How does a small helical protein grip a surface that offers only scattered places to pack? This site on the methylated-DNA--protein-cysteine methyltransferase of Syntrophorhabdus sp. PtaB.Bin047 mixes hydrophobic and charged side chains along a helix, followed by a loop with exposed backbone. Any polar group that a binder covers loses contact with water and generally needs a new partner.

Target sequence: MDLIEFAIFESWFGTISVVKRQGRIVRLDLSENDMYQEHRAVLKRFPDGVESDQSFKAVRTLLHRYLKGQPVDFRDVEIDISDLPAFTRMVLEELRKIPYGETRSYLDIARSAGCPSGGRAVGQAVKRNPIPIIVPCHRVIRHNGSLGGFGLGEKIKKRLLSLEGVKKTWSV

Starting design, a 78-residue minibinder: MLSEEEIDELAERFEREWAEKHPEEAEHFAILRQYYLDFYMEEMGMTPEEAEAAYEENRKKSYVILYLILKAEYEAKQ

Predicted starting complex, target first:
């Protein structure tokens, strides 16, 4: 059986839960749940999960700094996306390369992932990102300036981009 | 290789030592205990006895993990 650990903590963006499998991050959720609701949601997905605050000190520090508006590079944070389909993994690996404060279009990512006409397929892969913020799916927008899809909702996507100093007027 | 009995003893001893050094965490752990018990009984349909046993098993894992993390950190600094 794989060891599943998790931690839950509050932020001004909402309640964050982070889950590790065998020491690597497999999931991050950001929601308006309170601590009780989030603990329950984590256990429904991972019934054998063990709360382990000490295991998450480093990533929690990085997340708190990021959410306070400091540039943070999450590329050295160990993640495990091996359970995802191959194309989804390729897309998420390209997302990790997008620097703080920058954006790319879905078509930019499609080209980088070796599927230059695959913008719609990239959009599907981006929506399936289980580890938002650390894998910065919010940094992918449409080439016409509109936000595009985001698993945590358009409001949170706008807030994360604003936090990073991305100064755009969002088109419909 | 530690037996189940040795793991239990390690977990219990380390829990006591940790609680003595960190009395400020007592309320947090009491709240967590109730979160687990609610989940086991309400979502998994366990009896109170079954839920308590499941919680105790989870708690032991938690303290063994904590012990191993801290031991590794200490050894890396030597």
């Amino acid at each position: 059986m794989d060891l599943i650990e998790f931690a839950i903590f509050e932020s001004w963006f909402g309640t964050i839960s982070v889950v590790k499998r065998q020491g690597r991050i497999v999931r991050l959720d950001l929601s308006e749940n309170d601590m009780y609701q989030e603990h329950r949601a984590v256990l429904k997905r991972f019934p054998d999960g063990v709360e382990s605050d000490q295991s998450f000190k480093a990533v929690r520090t990085l997340l708190h700094r990021y959410l306070k508006g400091q540039p943070v590079d999450f590329r050295d944070v160990e993640i495990d996306i091996s359970d995802l389909p191959a194309f989804t993994r390729m897309v998420l690996e390209e997302l990790r390369k997008i620097p703080y404060g920058e954006t790319r279009s879905y078509l930019d990512i499609a080209r980088s992932a070796g599927c230059p006409s695959g913008g719609r397929a990239v959009g599907q892969a981006v929506k399936r990102n289980p580890i938002p913020i650390i894998v910065p799916c919010h940094r992918v927008i449409r080439h016409n300036g509109s936000l595009g899809g985001f698993g945590l909702g358009e409001k949170i996507k706008k807030r994360l981009l604003s936090l990073e100093g991305v100064k755009k007027t969002w088109s419909v | 290789m530690l037996s189940e009995e040795e793991i239990d003893e390690l977990a219990e001893r380390f829990e006591r030592e940790w609680a003595e050094k960190h009395p400020e965490e007592a309320e947090h752990f009491a709240i967590l205990r109730q979160y687990y018990l609610d989940f086991y009984m309400e979502e998994m349909g366990m009896t109170p006895e079954e839920a308590e046993a499941a919680y105790e098993e989870n708690r032991k894992k938690s303290y063994v993990i904590l012990y191993l993390i801290l031991k590794a950190e200490y050894e890396a600094k030597q």

All structures and binding effects here are computed predictions, not measurements.

At the start, the binder's second helix lies against the target helix spanning Met35 to Lys44, while its third helix follows the target from Gly49 to Ser55. Mutations always refer to the binder, and each candidate is built on and compared with the best design so far.

## Candidate 1

Problem: Would Asp38Gln/Glu43Leu/Ile69Leu help or hurt the interaction with the target?

Solution: Hurt, and badly, the prediction says. Binder Asp38 originally hydrogen-bonds to target Tyr36, Glu43 forms a salt bridge with target Arg40, and Ile69 rests on target Gln54 and Ser55. Leucine cannot replace that salt bridge, but the variant has no reliable bound structure, so the blame cannot be divided.

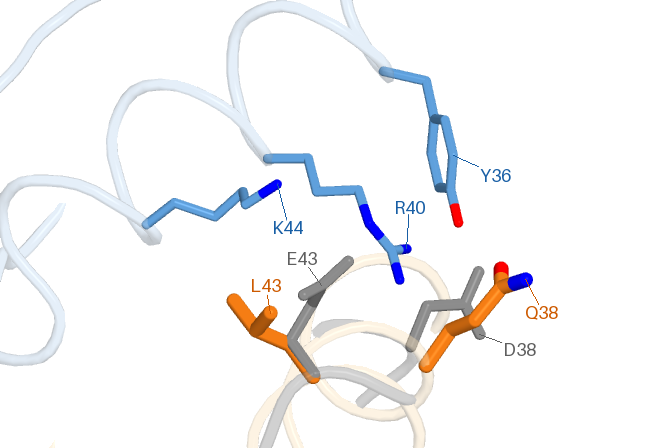
Glu43Leu and Asp38Gln overlaid on the earlier pose, with old side chains in gray, new ones in orange, and target Tyr36, Arg40 and Lys44 in blue. These views use one predicted model apiece and draw its polar contacts as dashes; the discussion ignores those that don't recur across predictions.

## Candidate 2

Problem: Is Tyr35Thr/Asp38Glu/Ile65Pro harmful or helpful?

Solution: Very harmful, as modelled, with no dependable placement on the target. Binder Tyr35 normally covers target Met35, Tyr36 and His39, and Ile65 meets target Leu3, Glu5 and Val50. Proline is a natural suspect because it interrupts a helix's backbone hydrogen bonds, though shrinking residue 35 or lengthening residue 38 could also contribute.

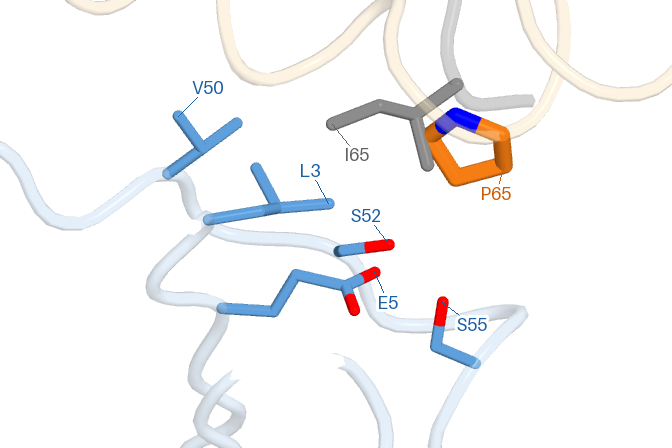
Ile65Pro overlaid on the earlier pose, near target Leu3, Glu5 and Val50.

## Candidate 3

Problem: Is it true that Ile69Arg would leave binding unaffected?

Solution: No, predicted binding drops. On the binder's third helix, Ile69 touches both target Gln54 and Ser55, whereas arginine keeps only Ser55. A compact hydrocarbon probably fits this spot better than a long, flexible, charged chain.

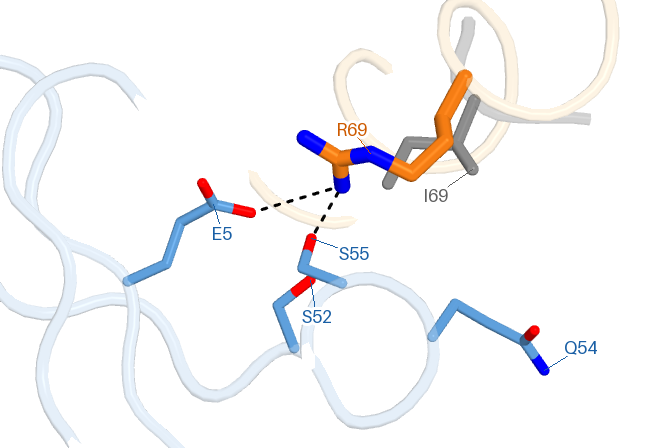
Ile69Arg beside target Glu5, Ser52, Gln54 and Ser55.

## Candidate 4

Problem: If you tried Glu43Arg/Ile69Leu/Leu70Ile, what outcome would you anticipate?

Solution: A steep decline in computed binding. Reversing the charge of binder Glu43 would set arginine against target Arg40 and Lys44, while the other mutations reshape the packing at target Gln54. Repulsion is plausible, but no trustworthy complex emerges to confirm it.

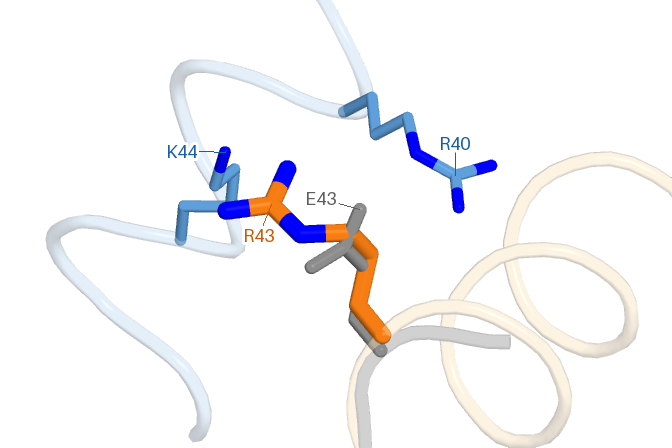
Glu43Arg overlaid on the earlier pose, near target Arg40 and Lys44.

## Candidate 5

Problem: What happens to binding in the Met41Ile/Leu66Gln/Leu70Ile variant?

Solution: It is predicted to go up, and all three mutations carry forward. Binder Leu66 simply leans on target Gln54. Glutamine keeps that contact, adds target Ser52, and hydrogen-bonds to the backbone of target Asp53 and Gln54. Its amide can both donate and accept hydrogen bonds, which suits exposed backbone.

Binder residue 70 still touches target Gln54, and residue 41 has no lasting contact in either form. Elsewhere, binder Glu73 gains a salt bridge to target Lys57, while Ile65 loses target Val50. Gln66 is the likeliest contributor, although it is not tested alone.

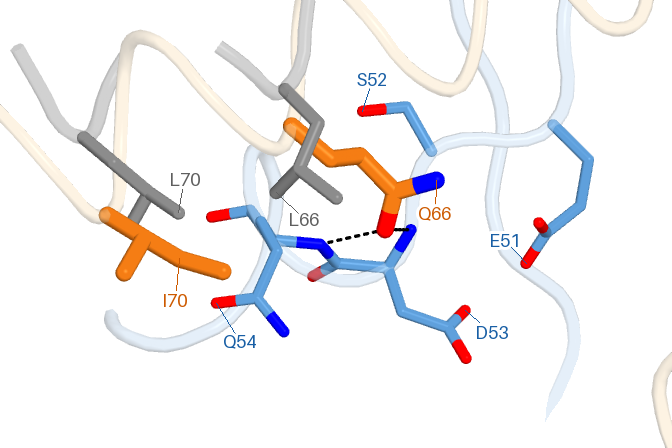
Leu66Gln and Leu70Ile beside target Glu51, Ser52, Asp53 and Gln54.

## Candidate 6

Problem: Would Tyr36Arg help or hurt the interaction?

Solution: Hurt, by a wide predicted margin. On the second helix, binder Tyr36 lies against target His39 and Leu43 and hydrogen-bonds to the backbone of target Glu51. Arginine retains Leu43, bonds to the backbone of target Gly49 and forms a salt bridge with Glu51.

However, the His39 contact disappears, binder Asp38 lets go of target Tyr36, and binder Gln66 loses target Ser52. The new charge pair apparently cannot repay those losses.

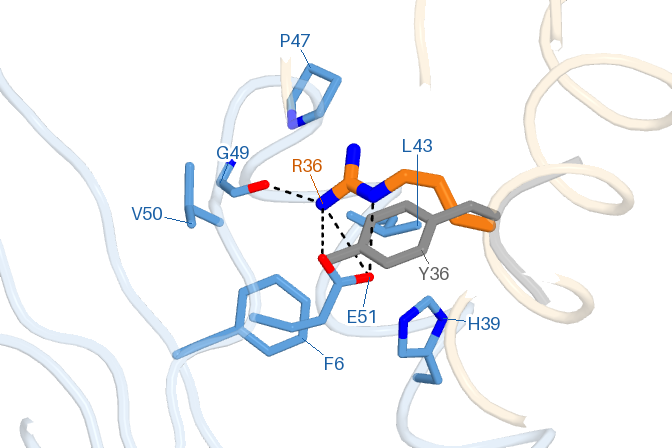
Tyr36Arg among target His39, Leu43, Gly49 and Glu51.

## Candidate 7

Problem: Is Ile69Lys harmful or helpful?

Solution: Severely harmful, according to the prediction. Lysine trades packing against target Gln54 and Ser55 for a hydrogen bond to Ser55. Binder Gln66 also loses its hold on target Ser52 and Asp53, and binder Glu73 parts from target Lys57. As with arginine, a long cation seems a poor substitute here.

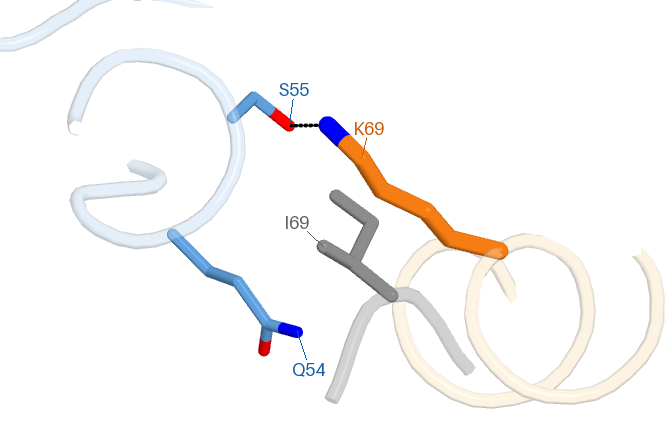
Ile69Lys beside target Gln54 and Ser55.

## Candidate 8

Problem: Is it true that Glu43Ser/Asn58Asp/Ser62Asp would leave binding unaffected?

Solution: No, modelled binding falls sharply, and the binder's position becomes uncertain. Serine removes the charge that pairs with target Arg40. Binder Asn58 and Ser62 ordinarily hydrogen-bond to the backbone of target Gly49 and Glu51, respectively. Charged aspartate cannot donate such bonds and may also be repelled by this acidic loop.

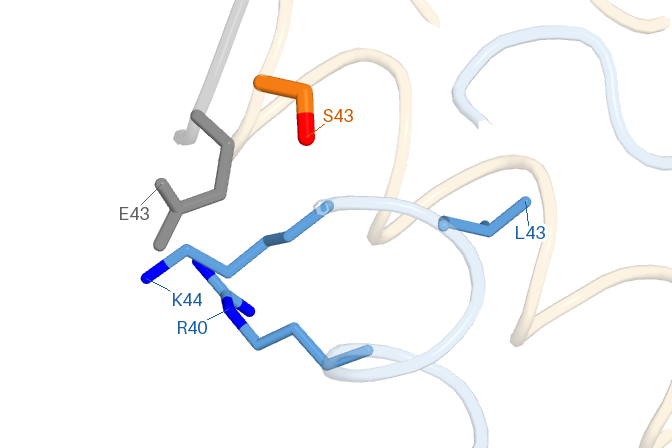
Glu43Ser overlaid on the earlier pose, near target Arg40, Leu43 and Lys44.

## Candidate 9

Problem: If you tried Tyr35Ala/Tyr36Arg/Val64Ala, what would you anticipate?

Solution: A predicted improvement, making this the best design so far. Binder Ala35 sits against target Tyr36, His39 and Arg40, giving up the tyrosine's contact with target Met35. Binder Ile31 now reaches target Met35 and Tyr36, and Leu32 reaches target His39. Binder Glu43 loses its packing against target Arg40 and Lys44, while residue 64 has no steady contact before or after.

Binder Arg36 makes the same contacts as in candidate 6, but this time Asp38 keeps its grip on target Tyr36. Removing the neighboring ring may let the helix settle in a way that accommodates arginine. A mutation's value can depend on its company.

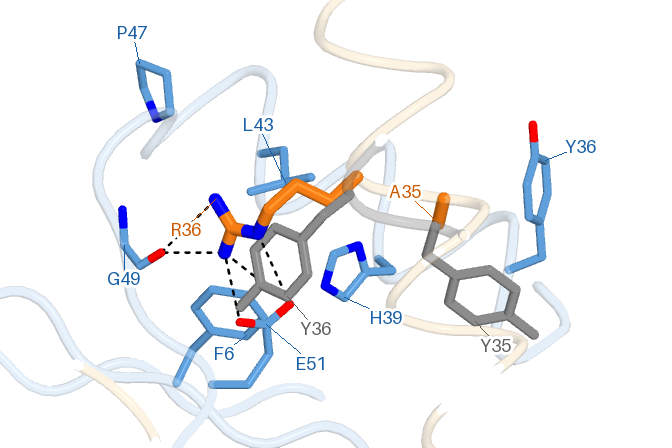
Tyr36Arg and Tyr35Ala among target Tyr36, His39, Leu43, Gly49 and Glu51.

## Candidate 10

Problem: What happens to binding in the His22Tyr variant?

Solution: It is expected to go down. Neither histidine nor the larger tyrosine makes a persistent target contact from this binder loop, so the contacts do not explain the decline.

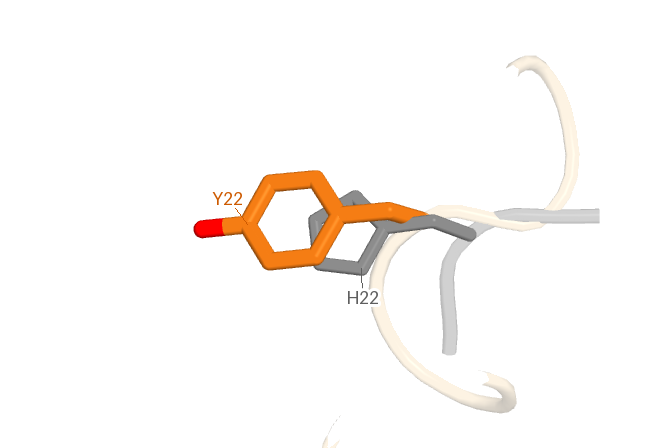
His22Tyr, with no target residue close enough to draw.

## Candidate 11

Problem: Would Phe14Ile/Ala35Gly/Gln66Thr help or hurt?

Solution: Hurt considerably, in a prediction that yields no convincing complex. Binder Gln66 by now bonds to the backbone of target Glu51, Asp53 and Gln54, a span threonine is probably too short to cover. Glycine removes binder Ala35's packing methyl and tends to loosen helices, while binder Phe14 only grazes target Gln54 to begin with. Any of the three could contribute.

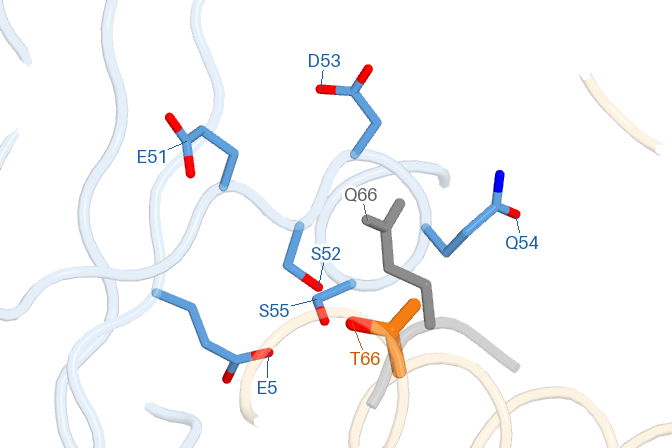
Gln66Thr overlaid on the earlier pose, near target Glu51 through Ser55.

## Candidate 12

Problem: Is Phe14Pro/Ala35Val/Ile69Met harmful or helpful?

Solution: Strongly harmful, as computed. Binder Val35 keeps target Arg40 but loses Tyr36 and His39, whereas Met69 preserves isoleucine's partners. Binder His28 and Leu32 pick up target Tyr36, yet Asp38 loses its hydrogen bond there, Ile31 leaves target Met35, and Arg36 loses its salt bridge to target Glu51.

Branched valine may shift the second helix. Proline, which has no stable target contact, may separately distort the first.

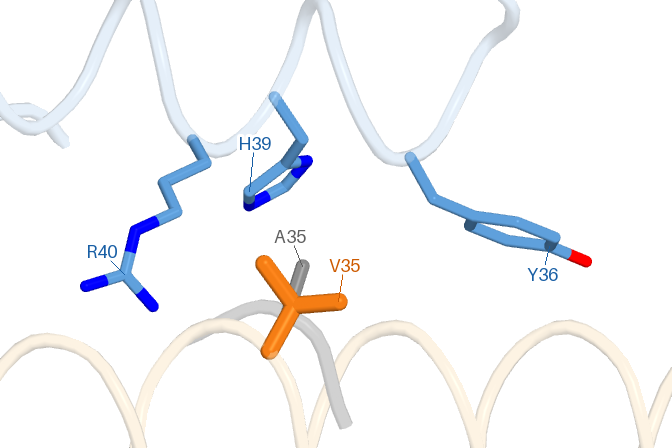
Ala35Val beside target Tyr36, His39 and Arg40.

## Candidate 13

Problem: Is it true that Pro23Met would leave binding unaffected?

Solution: No, it is predicted to weaken. Neither residue holds a target contact, so the interface offers no explanation. Binder Pro23 begins the second helix, where its rigid ring might help define the fold.

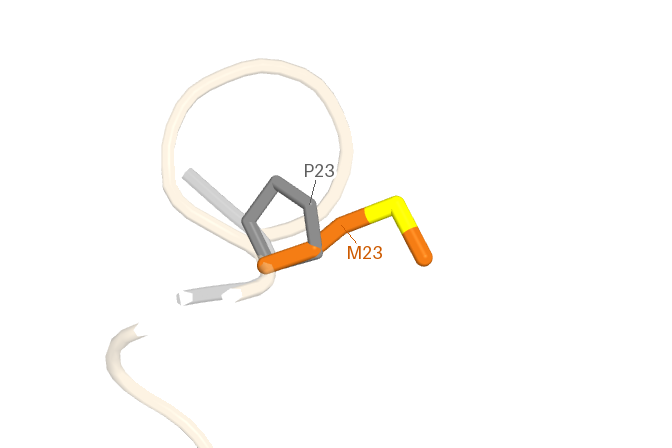
Pro23Met, with no target residue near enough to show.

## Candidate 14

Problem: If you tried Leu32Gln, what outcome would you anticipate?

Solution: An improvement in modelled binding, and the mutation is kept. On the second helix, binder Leu32 touches target His39, while glutamine touches both His39 and target Glu51. An amide probably suits these polar neighbors better than a hydrocarbon does, although no specific hydrogen bond appears. Here a single mutation earns the credit.

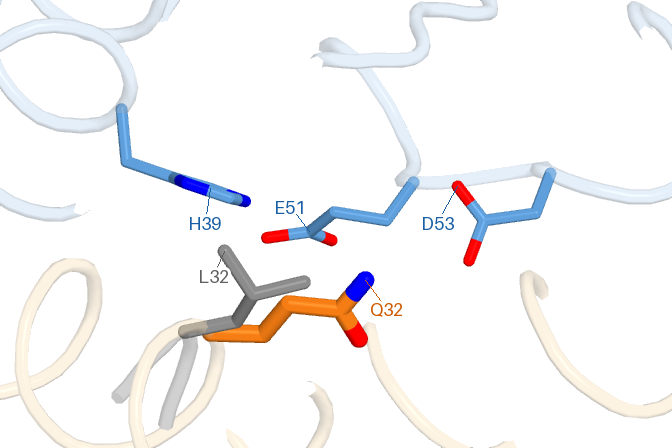
Leu32Gln beside target His39, Glu51 and Asp53.

## Candidate 15

Problem: What happens to binding in the His28Arg variant?

Solution: It is predicted to stay about the same, so histidine remains. Binder His28, early in the second helix, hydrogen-bonds to target Asp53. Arginine instead packs against it and forms a salt bridge. The cost of ordering and dehydrating the longer chain may cancel the added attraction.

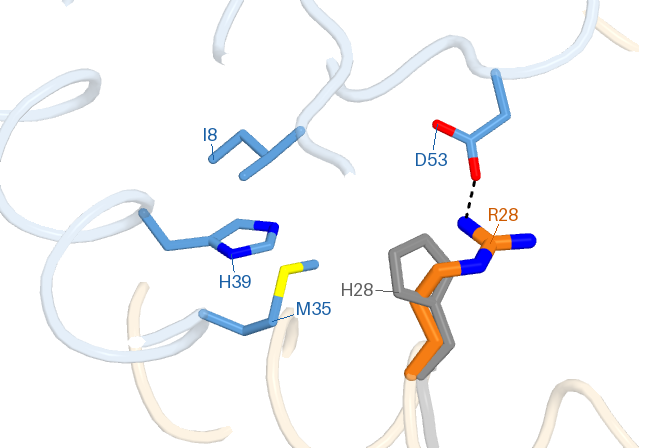
His28Arg near target Ile8, Met35, His39 and Asp53.

## Candidate 16

Problem: Would Ala35Phe/Ile69Tyr/Glu73Gln help or hurt?

Solution: Hurt, with a large computed loss. Binder Phe35 gains target Met35 but loses Arg40, and its ring seems to displace its neighbors: binder Ile31 leaves target Met35 and Tyr36, and Gln32 leaves target His39. On the third helix, Tyr69 keeps only target Ser55, and neutral Gln73 forfeits the salt bridge to target Lys57. The damage may well be shared.

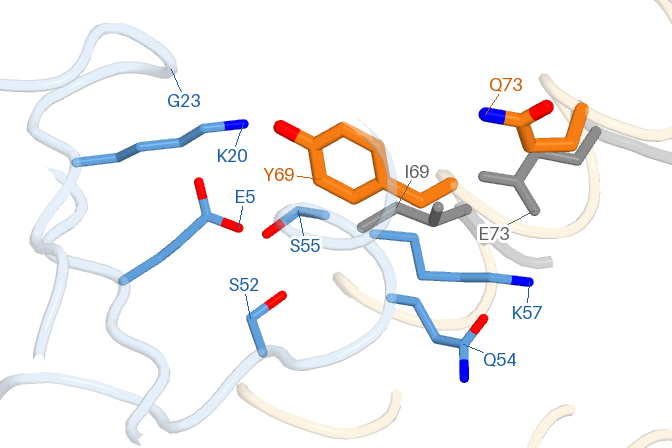
Ile69Tyr and Glu73Gln near target Gln54, Ser55 and Lys57.

## Candidate 17

Problem: Is Phe14His harmful or helpful?

Solution: Very harmful, the prediction suggests. Binder Phe14, on the first helix, merely brushes target Gln54. Histidine has no lasting contact, and binder His28 loses its hydrogen bond to target Asp53. So large an effect hints that the hydrophobic ring supports the binder's own structure behind the interface.

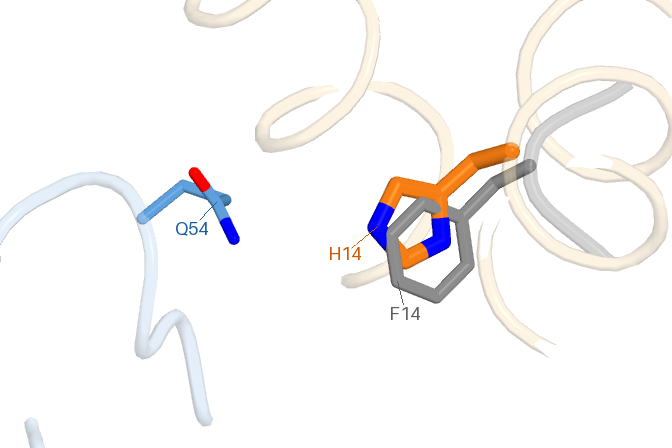
Phe14His near target Gln54.

## Candidate 18

Problem: Is it true that Gln32Leu/Ala35His/Glu42Phe would leave binding unaffected?

Solution: No, predicted binding plunges. These mutations undo the favorable binder Gln32, put a ring where Ala35 meets the target helix, and remove the Glu42 charge that pairs with target Arg40. Each is a plausible liability, but without a reliable bound structure their roles remain uncertain.

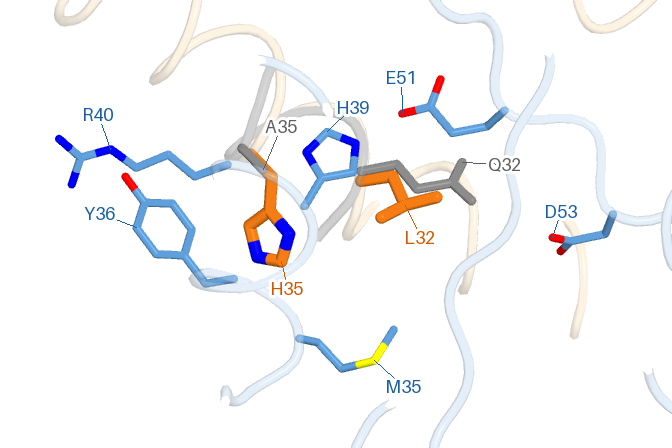
Ala35His and Gln32Leu overlaid on the earlier pose, near target Tyr36, His39, Arg40 and Glu51.

## What this target wants

The best design overall is candidate 14, which carries Leu32Gln/Tyr35Ala/Tyr36Arg/Met41Ile/Val64Ala/Leu66Gln/Leu70Ile. It is predicted to bind far better than the starting design, with a confidently modelled interface.

Final sequence: MLSEEEIDELAERFEREWAEKHPEEAEHFAIQRQARLDFYIEEMGMTPEEAEAAYEENRKKSYAIQYLIIKAEYEAKQ

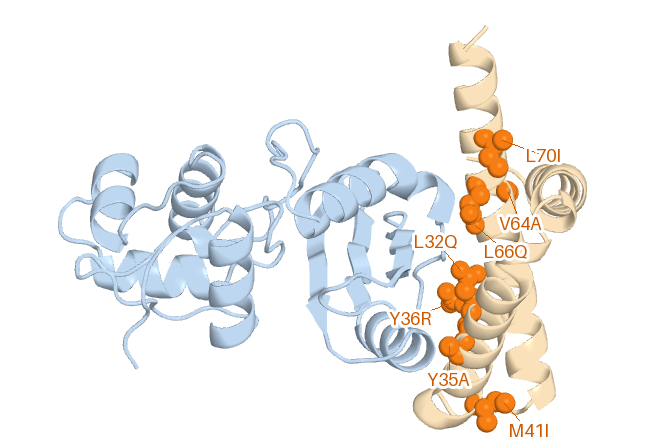
The whole final complex, with the target in pale blue, the binder in pale orange, and side chains that differ from the start as orange spheres.

Against the target helix, the predictions favor a small alanine at binder position 35, flanked by hydrophobic Ile31 and polar Gln32. Binder Arg36 pairs with target Glu51, but is favored only in the company of Ala35 and Ala64. Binder Phe39 covers target Leu43, Lys44 and Pro47. Acids complete this face, with binder Asp38 bonding to target Tyr36, and Glu42 and Glu43 pairing with target Arg40.

Along the target loop, they favor neutral hydrogen-bonding side chains: binder Asn58, Ser62 and Gln66 all engage backbone. Beyond them, binder Ile69 and Ile70 supply compact packing at target Gln54, and Glu73 pairs with target Lys57. Either histidine or arginine serves at binder position 28.

The clearest predicted things to avoid in the binder are long cations at 69 and the substitutions Phe14His, His22Tyr and Pro23Met, even though those three positions have little or no target contact. Combined mutations also caution, less conclusively, against glycine or larger side chains at 35, prolines within helices, and removing the acids that face target Arg40.